Engineer: A cysteine on a beta strand marks this site on the TonB C-terminal domain-containing protein from Alistipes. The binder is a nanobody, numbered sequentially rather than by an antibody scheme.

Target: MKEDLPFVSAETLPRFQGQDLNGFRKWVQERIAPSKIVPGSGIPGRVVVSFVIDTTGRLTQIRILQSPDRSLSDEVVRVLKQSPRWEPGRQFDRKVPVKFCIPVDFRQRQQPTKQDRNRD

Starting nanobody: EVQLVESGGGLVQAGESLRLSCAASGSIDIINDMGWYRQPPGKQREGVAAINFDGSTSYAESVKGRFAISKANAKNTVYLQMNSLRPEDTAVYYCKVVTFLGRYWGQGTQVTVSS

Predicted structure:
């Protein structure tokens, strides 16, 4: 019986190599195969994926919540399976599983240029 | 930029009910969870209830069976139904929204339960 899902606001959330969830999202973004990235003039692709960091720090229970195309969501799954162990979440000094969701964007990011360099 | 607007607080007698609402607006992206915290007079802020993006819920032991959290995804709104209120439930209640970018807090709404 799995009635009681992890409390997302656990006292201590899982940490990815000392980083928060956005740090992990960036780690994922950096590992998307270049052949899957839509050129700057293309339609933006976004995959929304959920997963659980279990009590041993393993990334498990990968589920695609939203995807424009199976080849993109397959790429997200491939990258997530490469995740090293996380520091697990804790509640009342007990390790607890924690469920997250993140977006993964497949739009090509333009390199900063002199015109694109912002002062703030 | 995310703005949270709480409503529904007030003064009630022990045993009565209140329903709190919190609407999130602005540059909202994927929400991981929404929840309620409270700060009783002279005490630290404590968690009350939370609801995950997949609808799963959790509650502080002191409110189980009396409070119910729910949400309306289309409105980015979370609710807290508070039944069988007790004087010890008196607190400022804060809405919290968590996205992958960070955590956001409302300004709080006062709930006062008289005996």
């Amino acid at each position: 019986m799995k009635e009681d899902l992890p409390f997302v606001s656990a006292e201590t959330l899982p940490r990815f190599q000392g980083q928060d969830l956005n740090g992990f999202r960036k780690w994922v973004q950096e590992r998307i195969a270049p052949s899957k990235i839509v050129p700057g003039s293309g339609i933006p692709g976004r995959v929304v994926v959920s997963f659980v960091i279990d009590t041993t720090g393993r990334l498990t229970q990968i589920r695609i919540l939203q995807s424009p195309d199976r080849s993109l969501s397959d790429e997200v799954v491939r990258v997530l399976k490469q995740s090293p162990r996380w520091e697990p979440g804790r509640q009342f000094d007990r390790k607890v599983p924690v469920k997250f969701c993140i977006p993964v964007d497949f739009r090509q990011r333009q390199q900063p240029t002199k015109q694109d360099r912002n002062r703030d | 930029e995310v703005q949270l607007v709480e409503s529904g607080g007030g003064l009630v007698q022990a045993g009565e009910s209140l329903r709190l609402s919190c609407a999130a607006s602005g540059s909202i992206d994927i929400i991981n969870d929404m929840g309620w915290y409270r700060q009783p007079p002279g005490k630290q802020r404590e968690g009350v209830a939370a609801i995950n993006f997949d609808g799963s819920t959790s509650y502080a032991e002191s409110v189980k069976g009396r409070f119910a959290i729910s949400k309306a995804n289309a409105k980015n709104t979370v609710y807290l139904q508070m039944n069988s209120l007790r004087p010890e439930d008196t607190a400022v209640y804060y809405c919290k929204v968590v996205t992958f970018l960070g955590r956001y807090w409302g300004q709080g709404t006062q709930v006062t339960v008289s005996s």

How do they meet?

Analyst: Every structure and effect here comes from computational prediction, not measurement. In the binder's CDR1, Asn32 hydrogen-bonds to the backbone of that cysteine, Cys101, while Ile30 rests on target Val48 and Pro103, and Asp29 pairs with target Arg46. In CDR2, Asn52 touches target Val8, Phe53 lies across target Ser50, Leu65, Lys99, Phe100 and Cys101, and Asp54 forms a salt bridge with that lysine. In CDR3, the binder's own Phe100 meets target Leu21, Asn22, Arg25 and Pro103, and its Leu101 touches target Asn22.

Engineer: Call the best design so far the parent. Should Asn32Phe, Asn52Ile and Phe53Tyr go into affinity maturation together?

Analyst: No, they are predicted to undermine binding severely. The mutant has no reliable pose. Phenylalanine cannot reproduce an asparagine side chain's hydrogen bonds, but all three swaps alter contact residues, so the blame cannot be assigned.

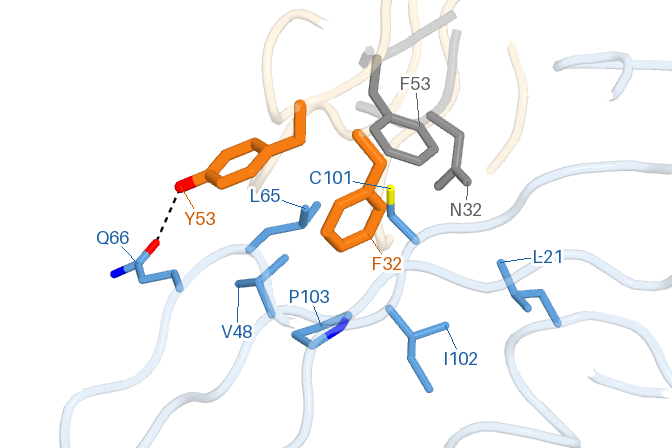
Phe53Tyr and Asn32Phe near target Val48, Leu65 and Cys101, with old side chains gray, new ones orange and target residues blue. These views use one predicted model apiece and draw its polar contacts as dashes; the text counts only contacts that most of the models share.

Engineer: Briefly, what is the expected effect of Val98Ile with Phe100Tyr?

Analyst: They are expected to enhance binding, and this mutant becomes the parent. In CDR3, Val98 had no consistent contact, whereas the larger isoleucine reaches target Val8. Tyr100 keeps a ring against target Leu21, Arg25 and Pro103, and its backbone now hydrogen-bonds to that of target Asn22. Either swap could be responsible.

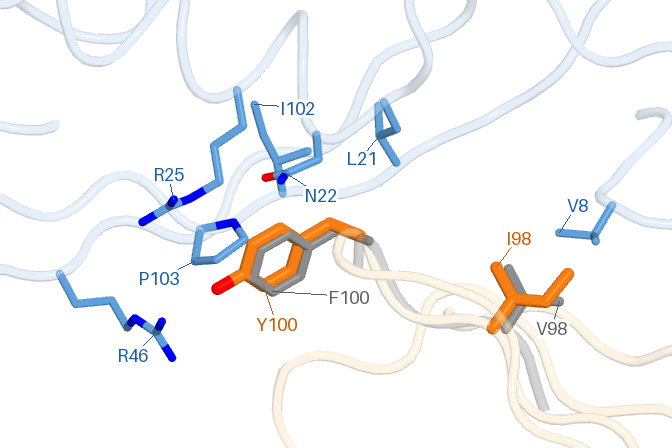
Phe100Tyr and Val98Ile with target Val8, Leu21, Asn22 and Arg25.

Engineer: Could Tyr100Asp cost the binder some grip?

Analyst: Yes, the modelled grip loosens sharply. The pose shifts, and binder Asp100 and Asp29 both form salt bridges with target Arg25, but the packing against target Leu21 disappears. Charge pairing apparently cannot replace the ring's broad contact.

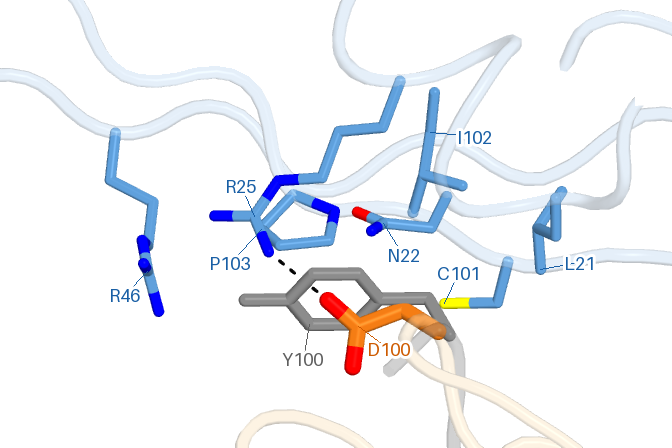
Tyr100Asp with target Leu21, Arg25 and Pro103.

Engineer: Do Ser58Met and Tyr100Ile make the binder less effective?

Analyst: Yes, far less effective in the prediction, with no dependable placement. In the parent, CDR2's Ser58 touches target Phe7. Branched isoleucine may fit poorly where the flat tyrosine lay, though the longer methionine could also interfere.

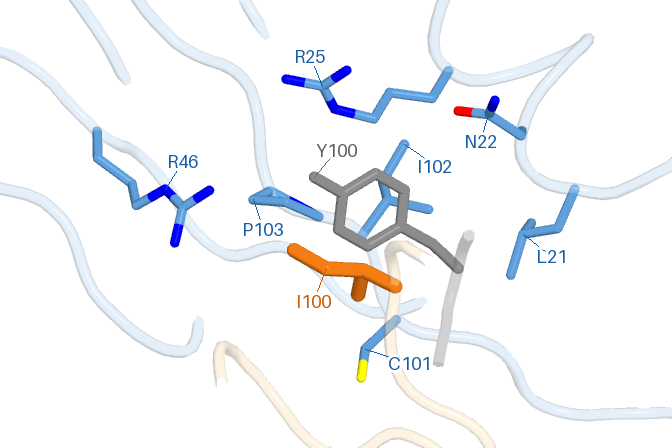
Tyr100Ile laid onto the parent's pose, near target Leu21, Arg25 and Pro103.

Engineer: Does Ser56Glu belong in the maturation round?

Analyst: Yes, it is predicted to boost binding and joins the parent. Ser56 in CDR2 only grazed target Leu5, while the longer, negative glutamate forms a salt bridge with target Lys99. As the pose shifts, binder Asp54 gains a bridge to target Arg63, and binder Ile98 leaves target Val8. Two acids now face two basic residues, which plausibly explains the gain.

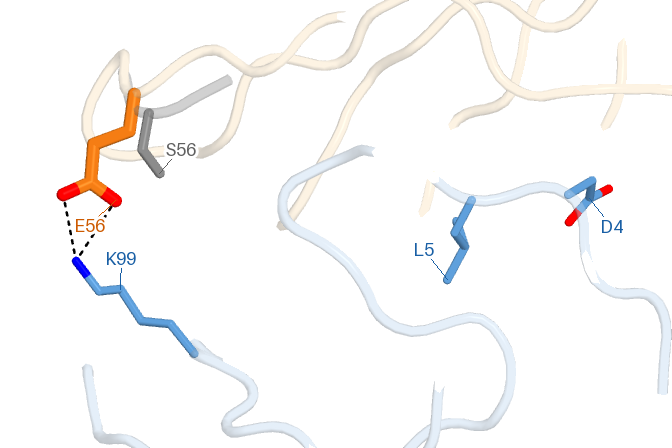
Ser56Glu with target Asp4, Leu5 and Lys99.

Engineer: What should I expect from Ile30Trp, Asn32Ile and Ala50Trp?

Analyst: Greatly diminished predicted binding, and no trustworthy pose. The parent's Ile30 touches target Pro103, its Asn32 bonds to target Cys101, and its Ala50 in CDR2 sits against target Phe7 and Val8. Two tryptophans may crowd these spaces, while isoleucine removes a hydrogen-bonding group.

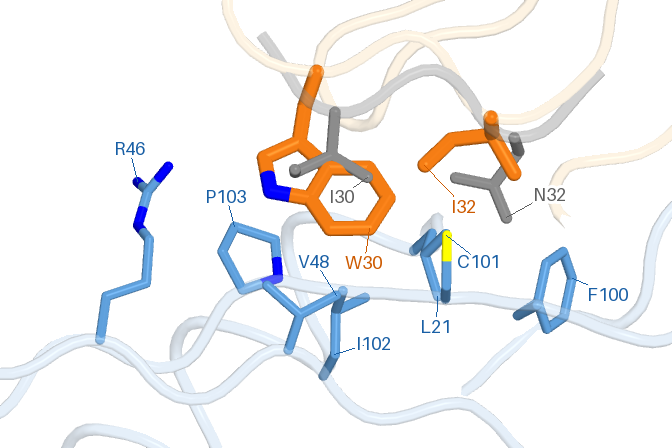
Ile30Trp and Asn32Ile laid onto the parent's pose, near target Val48, Cys101 and Pro103.

Engineer: Could Ile30Leu, Asp33Leu and Ser58Gly loosen the grip?

Analyst: No, the computed grip tightens, and all three are carried forward. In a shifted pose, Leu30 covers target Val48, Cys101, Ile102 and Pro103, where the parent's isoleucine met only the proline. Leu33 keeps the aspartate's contact with target Val8 without putting a charge against it. Ser58 skimmed target Pro6 to Val8, and Gly58 merely skims target Leu5. Better nonpolar fit in CDR1 is a reasonable inference, but no swap is isolated.

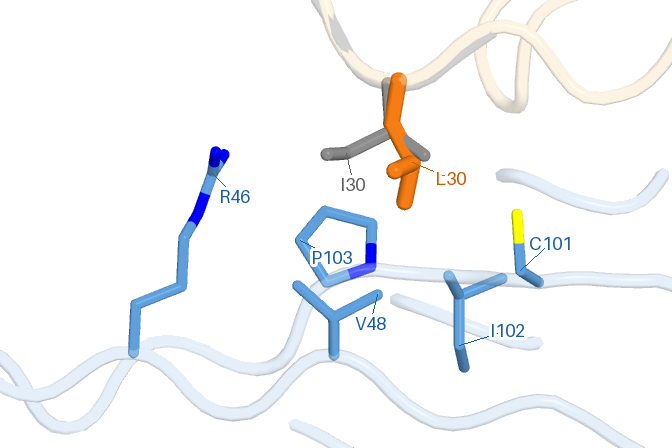
Ile30Leu with target Val48, Cys101, Ile102 and Pro103.

Engineer: Do Leu33Glu and Tyr100Phe render it less effective?

Analyst: No, it is predicted to be about equally effective, so the parent stays. Glu33 still touches target Val8 and adds a hydrogen bond to target Ser9's backbone. Binder Phe100 preserves the tyrosine's contacts, including the backbone bond to target Asn22. The hydroxyl looks dispensable, unless the two swaps offset each other.

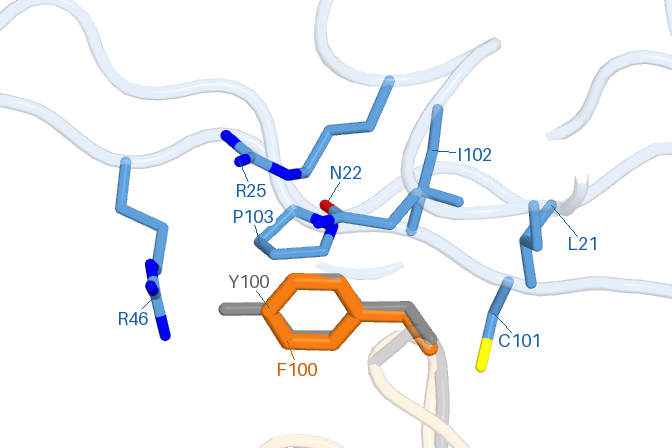
Tyr100Phe with target Leu21, Asn22, Arg25 and Pro103.

Engineer: Should Asn32Leu go forward?

Analyst: No, it undermines predicted binding. Leucine is similar in size and still touches target Cys101, but the hydrogen bond to that backbone is gone. Filling the space seems insufficient without a polar partner for the strand.

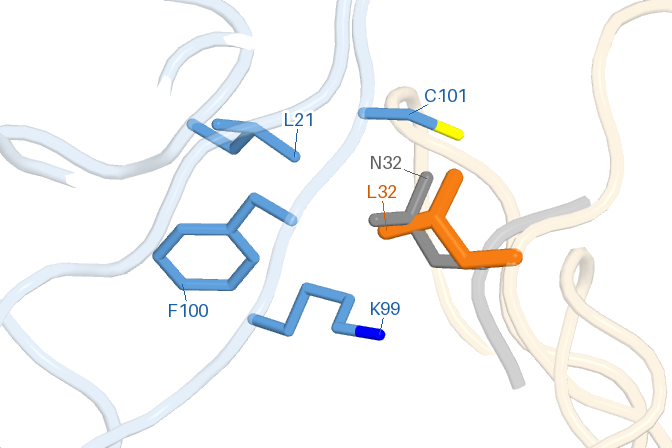
Asn32Leu with target Leu21, Phe100 and Cys101.

Engineer: And the expected effect of Asn32Asp?

Analyst: It is expected to diminish binding. Aspartate retains both the packing and a hydrogen bond with target Cys101, so the contacts do not explain the loss. A charge may be costly where a neutral amide sat.

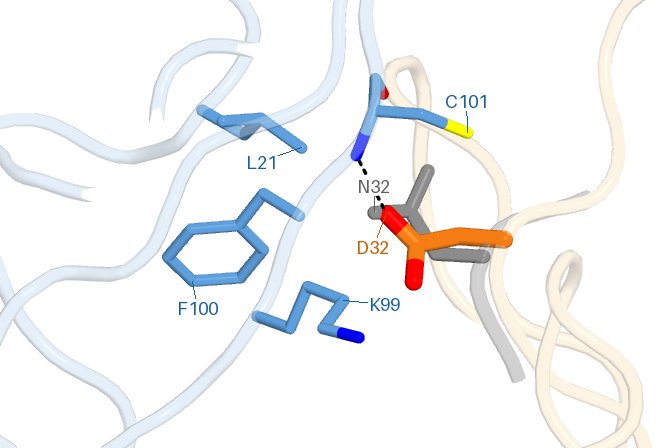
Asn32Asp with target Lys99, Phe100 and Cys101.

Engineer: Could Phe53Tyr alone cost some grip?

Analyst: Yes, the predicted grip loosens. Tyrosine gains a hydrogen bond to target Ser50 but loses contact with target Phe100. Accommodating the hydroxyl may spoil how the ring sits on the strands.

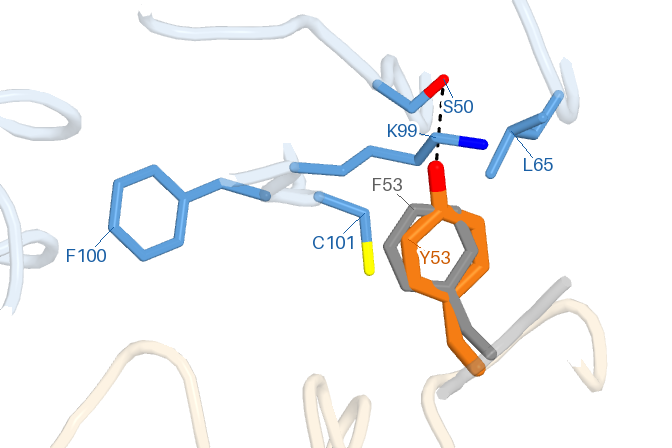
Phe53Tyr with target Ser50, Leu65 and Phe100.

Engineer: Is the binder less effective with Ile98Trp, Tyr100Gln and Arg103Trp?

Analyst: Yes, much less effective as modelled. These CDR3 swaps shift the pose. Trp98 presses on target Thr12 and Leu13, where isoleucine only brushed the leucine, and binder position 103 trades a faint touch on target Leu13 for one on Glu11. Gln100 meets target Leu21 and Phe100 and bonds to Cys101's backbone, but abandons target Asn22, Arg25 and Pro103. The new contacts apparently fail to compensate.

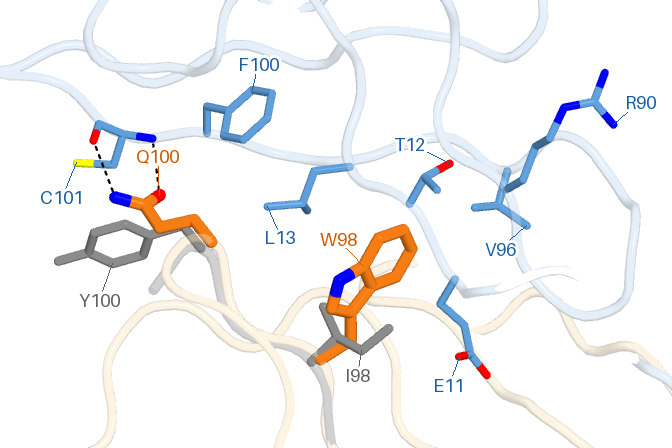
Tyr100Gln and Ile98Trp, with the parent laid onto the new pose, near target Thr12, Leu13, Phe100 and Cys101.

Engineer: Should maturation include Asp54Ser?

Analyst: No, predicted binding falls steeply. Asp54 bridges both Arg63 and Lys99 on the target, while serine manages only a hydrogen bond to the lysine. This single swap suggests that the negative charge matters and polarity alone is not enough.

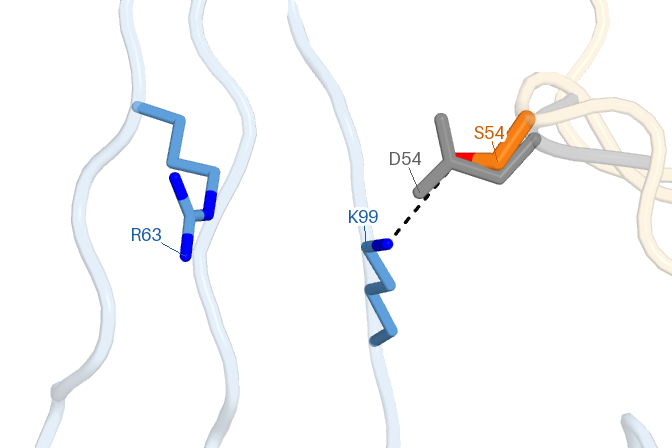
Asp54Ser with target Arg63 and Lys99.

Engineer: What is the short answer on Leu30Glu?

Analyst: It is expected to diminish binding greatly, and no convincing pose emerges. Leucine covered the nonpolar target patch around Val48 and Pro103. Glutamate would probably have to shed water there with little in return.

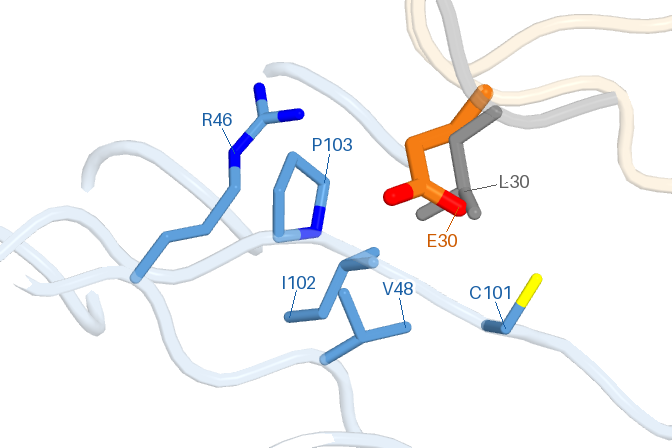
Leu30Glu laid onto the parent's pose, near target Arg46, Val48 and Pro103.

Engineer: Could Ile31Leu, Glu56Asn and Thr57Asp weaken the hold?

Analyst: Yes, the computed hold is far weaker, and the placement is uncertain. In the parent, Ile31 grazes target Cys101 and Thr57 has no lasting contact. Neutral asparagine cannot keep Glu56's salt bridge to target Lys99, which makes it a suspect, though the other swaps could disturb their loops.

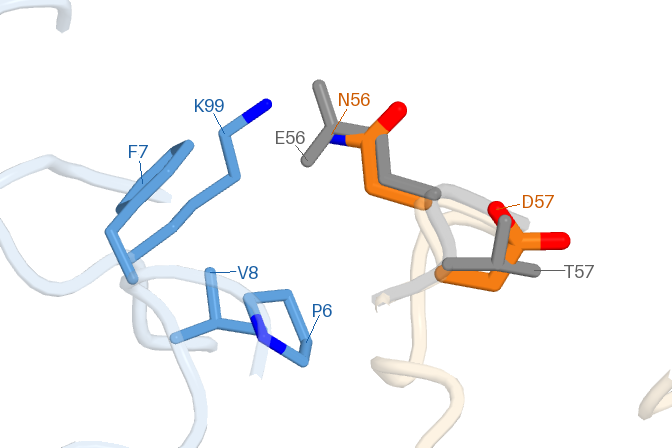
Glu56Asn and Thr57Asp laid onto the parent's pose, near target Phe7, Val8 and Lys99.

Engineer: Do Asn32Leu, Asn52Val and Phe53Val make it less effective?

Analyst: Yes, predicted binding is far poorer, without a credible pose. Asn32Leu is already unfavorable alone. Valine is probably too small to replace binder Phe53 across the strands, and its effect at position 52, beside target Val8, cannot be separated out.

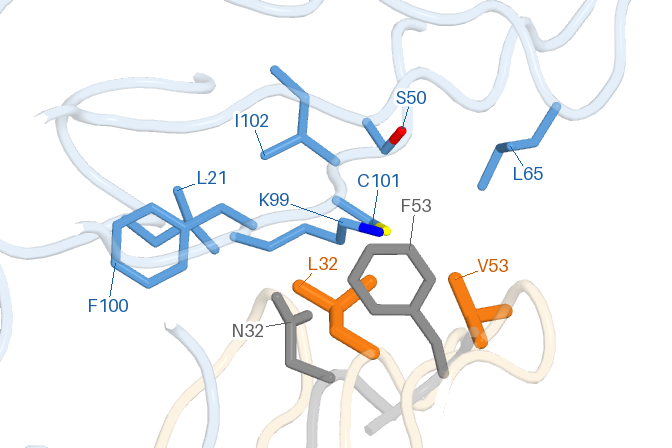
Phe53Val and Asn32Leu with target Ser50, Leu65 and Cys101.

Engineer: Should Phe53Tyr, Glu56Phe and Arg103Tyr go into maturation?

Analyst: No, they badly undermine modelled binding. Tyr53 again bonds to target Ser50 and loses target Phe100, while Phe56 gives up the salt bridge to target Lys99. In the shifted pose, binder Tyr103 settles on target Leu13, which arginine only brushed, and binder Tyr37 bonds to target Ala10's backbone, but binder Leu101 leaves target Asn22. The losses seem to outweigh the additions.

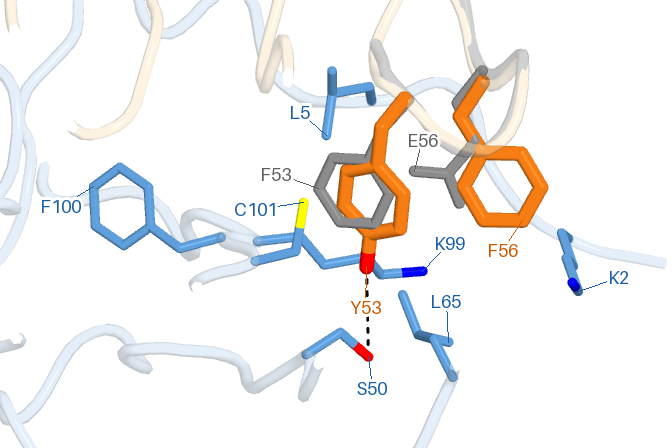
Phe53Tyr and Glu56Phe with target Leu5, Ser50, Leu65 and Lys99.

Engineer: What effect is expected from Leu30Phe, Asn32Leu and Thr57Lys?

Analyst: Binding is expected to drop sharply, with the pose unresolved. Leu32 again lacks the amide for bonding to target Cys101. Phenylalanine may overfill Leu30's place by target Val48, and lysine adds positive charge near the binder's CDR2 acids, but neither is tested alone.

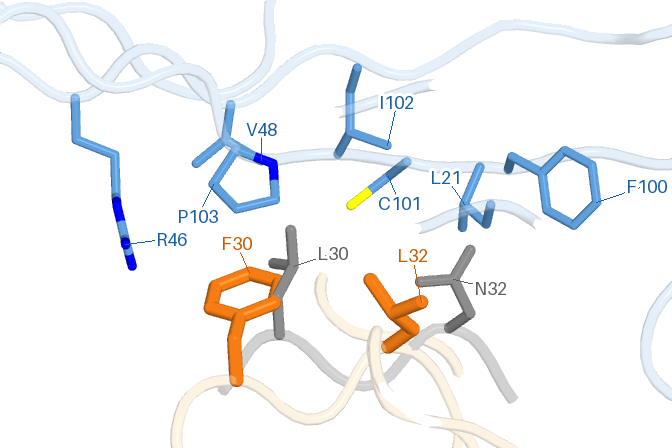
Leu30Phe and Asn32Leu laid onto the parent's pose, near target Val48, Cys101 and Pro103.

Engineer: Could Ala50Gln with Tyr100Ser cost some grip?

Analyst: Yes, the predicted grip loosens. Ala50 scarcely touched target Ser9, and glutamine gains a hydrogen bond to target Pro6's backbone. However, Ser100 keeps only target Pro103 among the tyrosine's partners, and binder Leu101 loses target Asn22. The missing ring is the likelier cause.

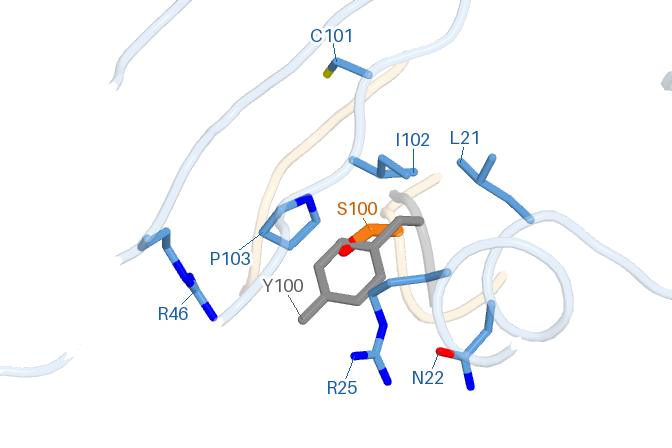
Tyr100Ser with target Leu21, Asn22, Arg25 and Pro103.

Engineer: Which design comes out best overall?

Analyst: The one carrying Ile30Leu, Asp33Leu, Ser56Glu, Ser58Gly, Val98Ile and Phe100Tyr. It is predicted to bind far better than the starting nanobody, with a confidently modelled interface.

Final nanobody: EVQLVESGGGLVQAGESLRLSCAASGSIDLINLMGWYRQPPGKQREGVAAINFDGETGYAESVKGRFAISKANAKNTVYLQMNSLRPEDTAVYYCKVITYLGRYWGQGTQVTVSS

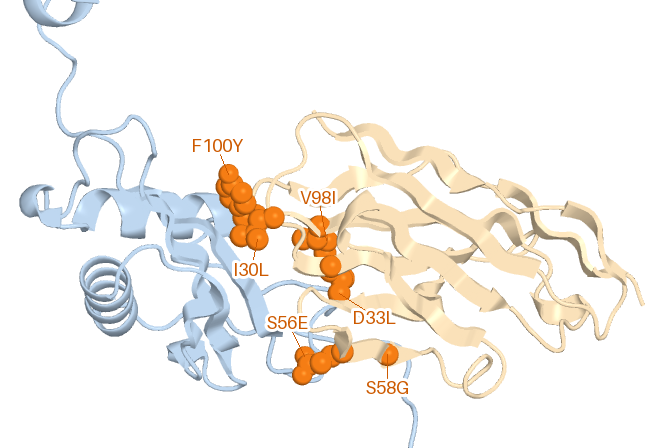
The whole final complex, with the target pale blue, the binder pale orange and side chains that differ from the start as orange spheres.

Engineer: What does this target want from a binder?

Analyst: In CDR1, the predictions favor a medium-sized nonpolar residue such as Leu30 against target Val48 and Pro103, and the neutral amide of Asn32 at target Cys101's backbone. In CDR2, they favor the plain ring of Phe53 across the strands, with acids at 54 and 56 facing target Arg63 and Lys99. In CDR3, they favor tyrosine or phenylalanine at 100, between the target's helix and its Pro103. Binder position 33 appears more tolerant, and Asp29's bridge to target Arg46 is present but untested.

They argue against a negative charge at binder positions 30, 32 or 100, leucine at 32, a hydroxyl on the ring at 53, and neutralizing the acids at 54 and 56. Every mutant without a ring at 100 also fares worse. Bulky aromatics at 30 or 50 look risky, though they appear only alongside other swaps. A new hydrogen bond or salt bridge often fails to improve predicted binding when it costs packing at 53 or 100.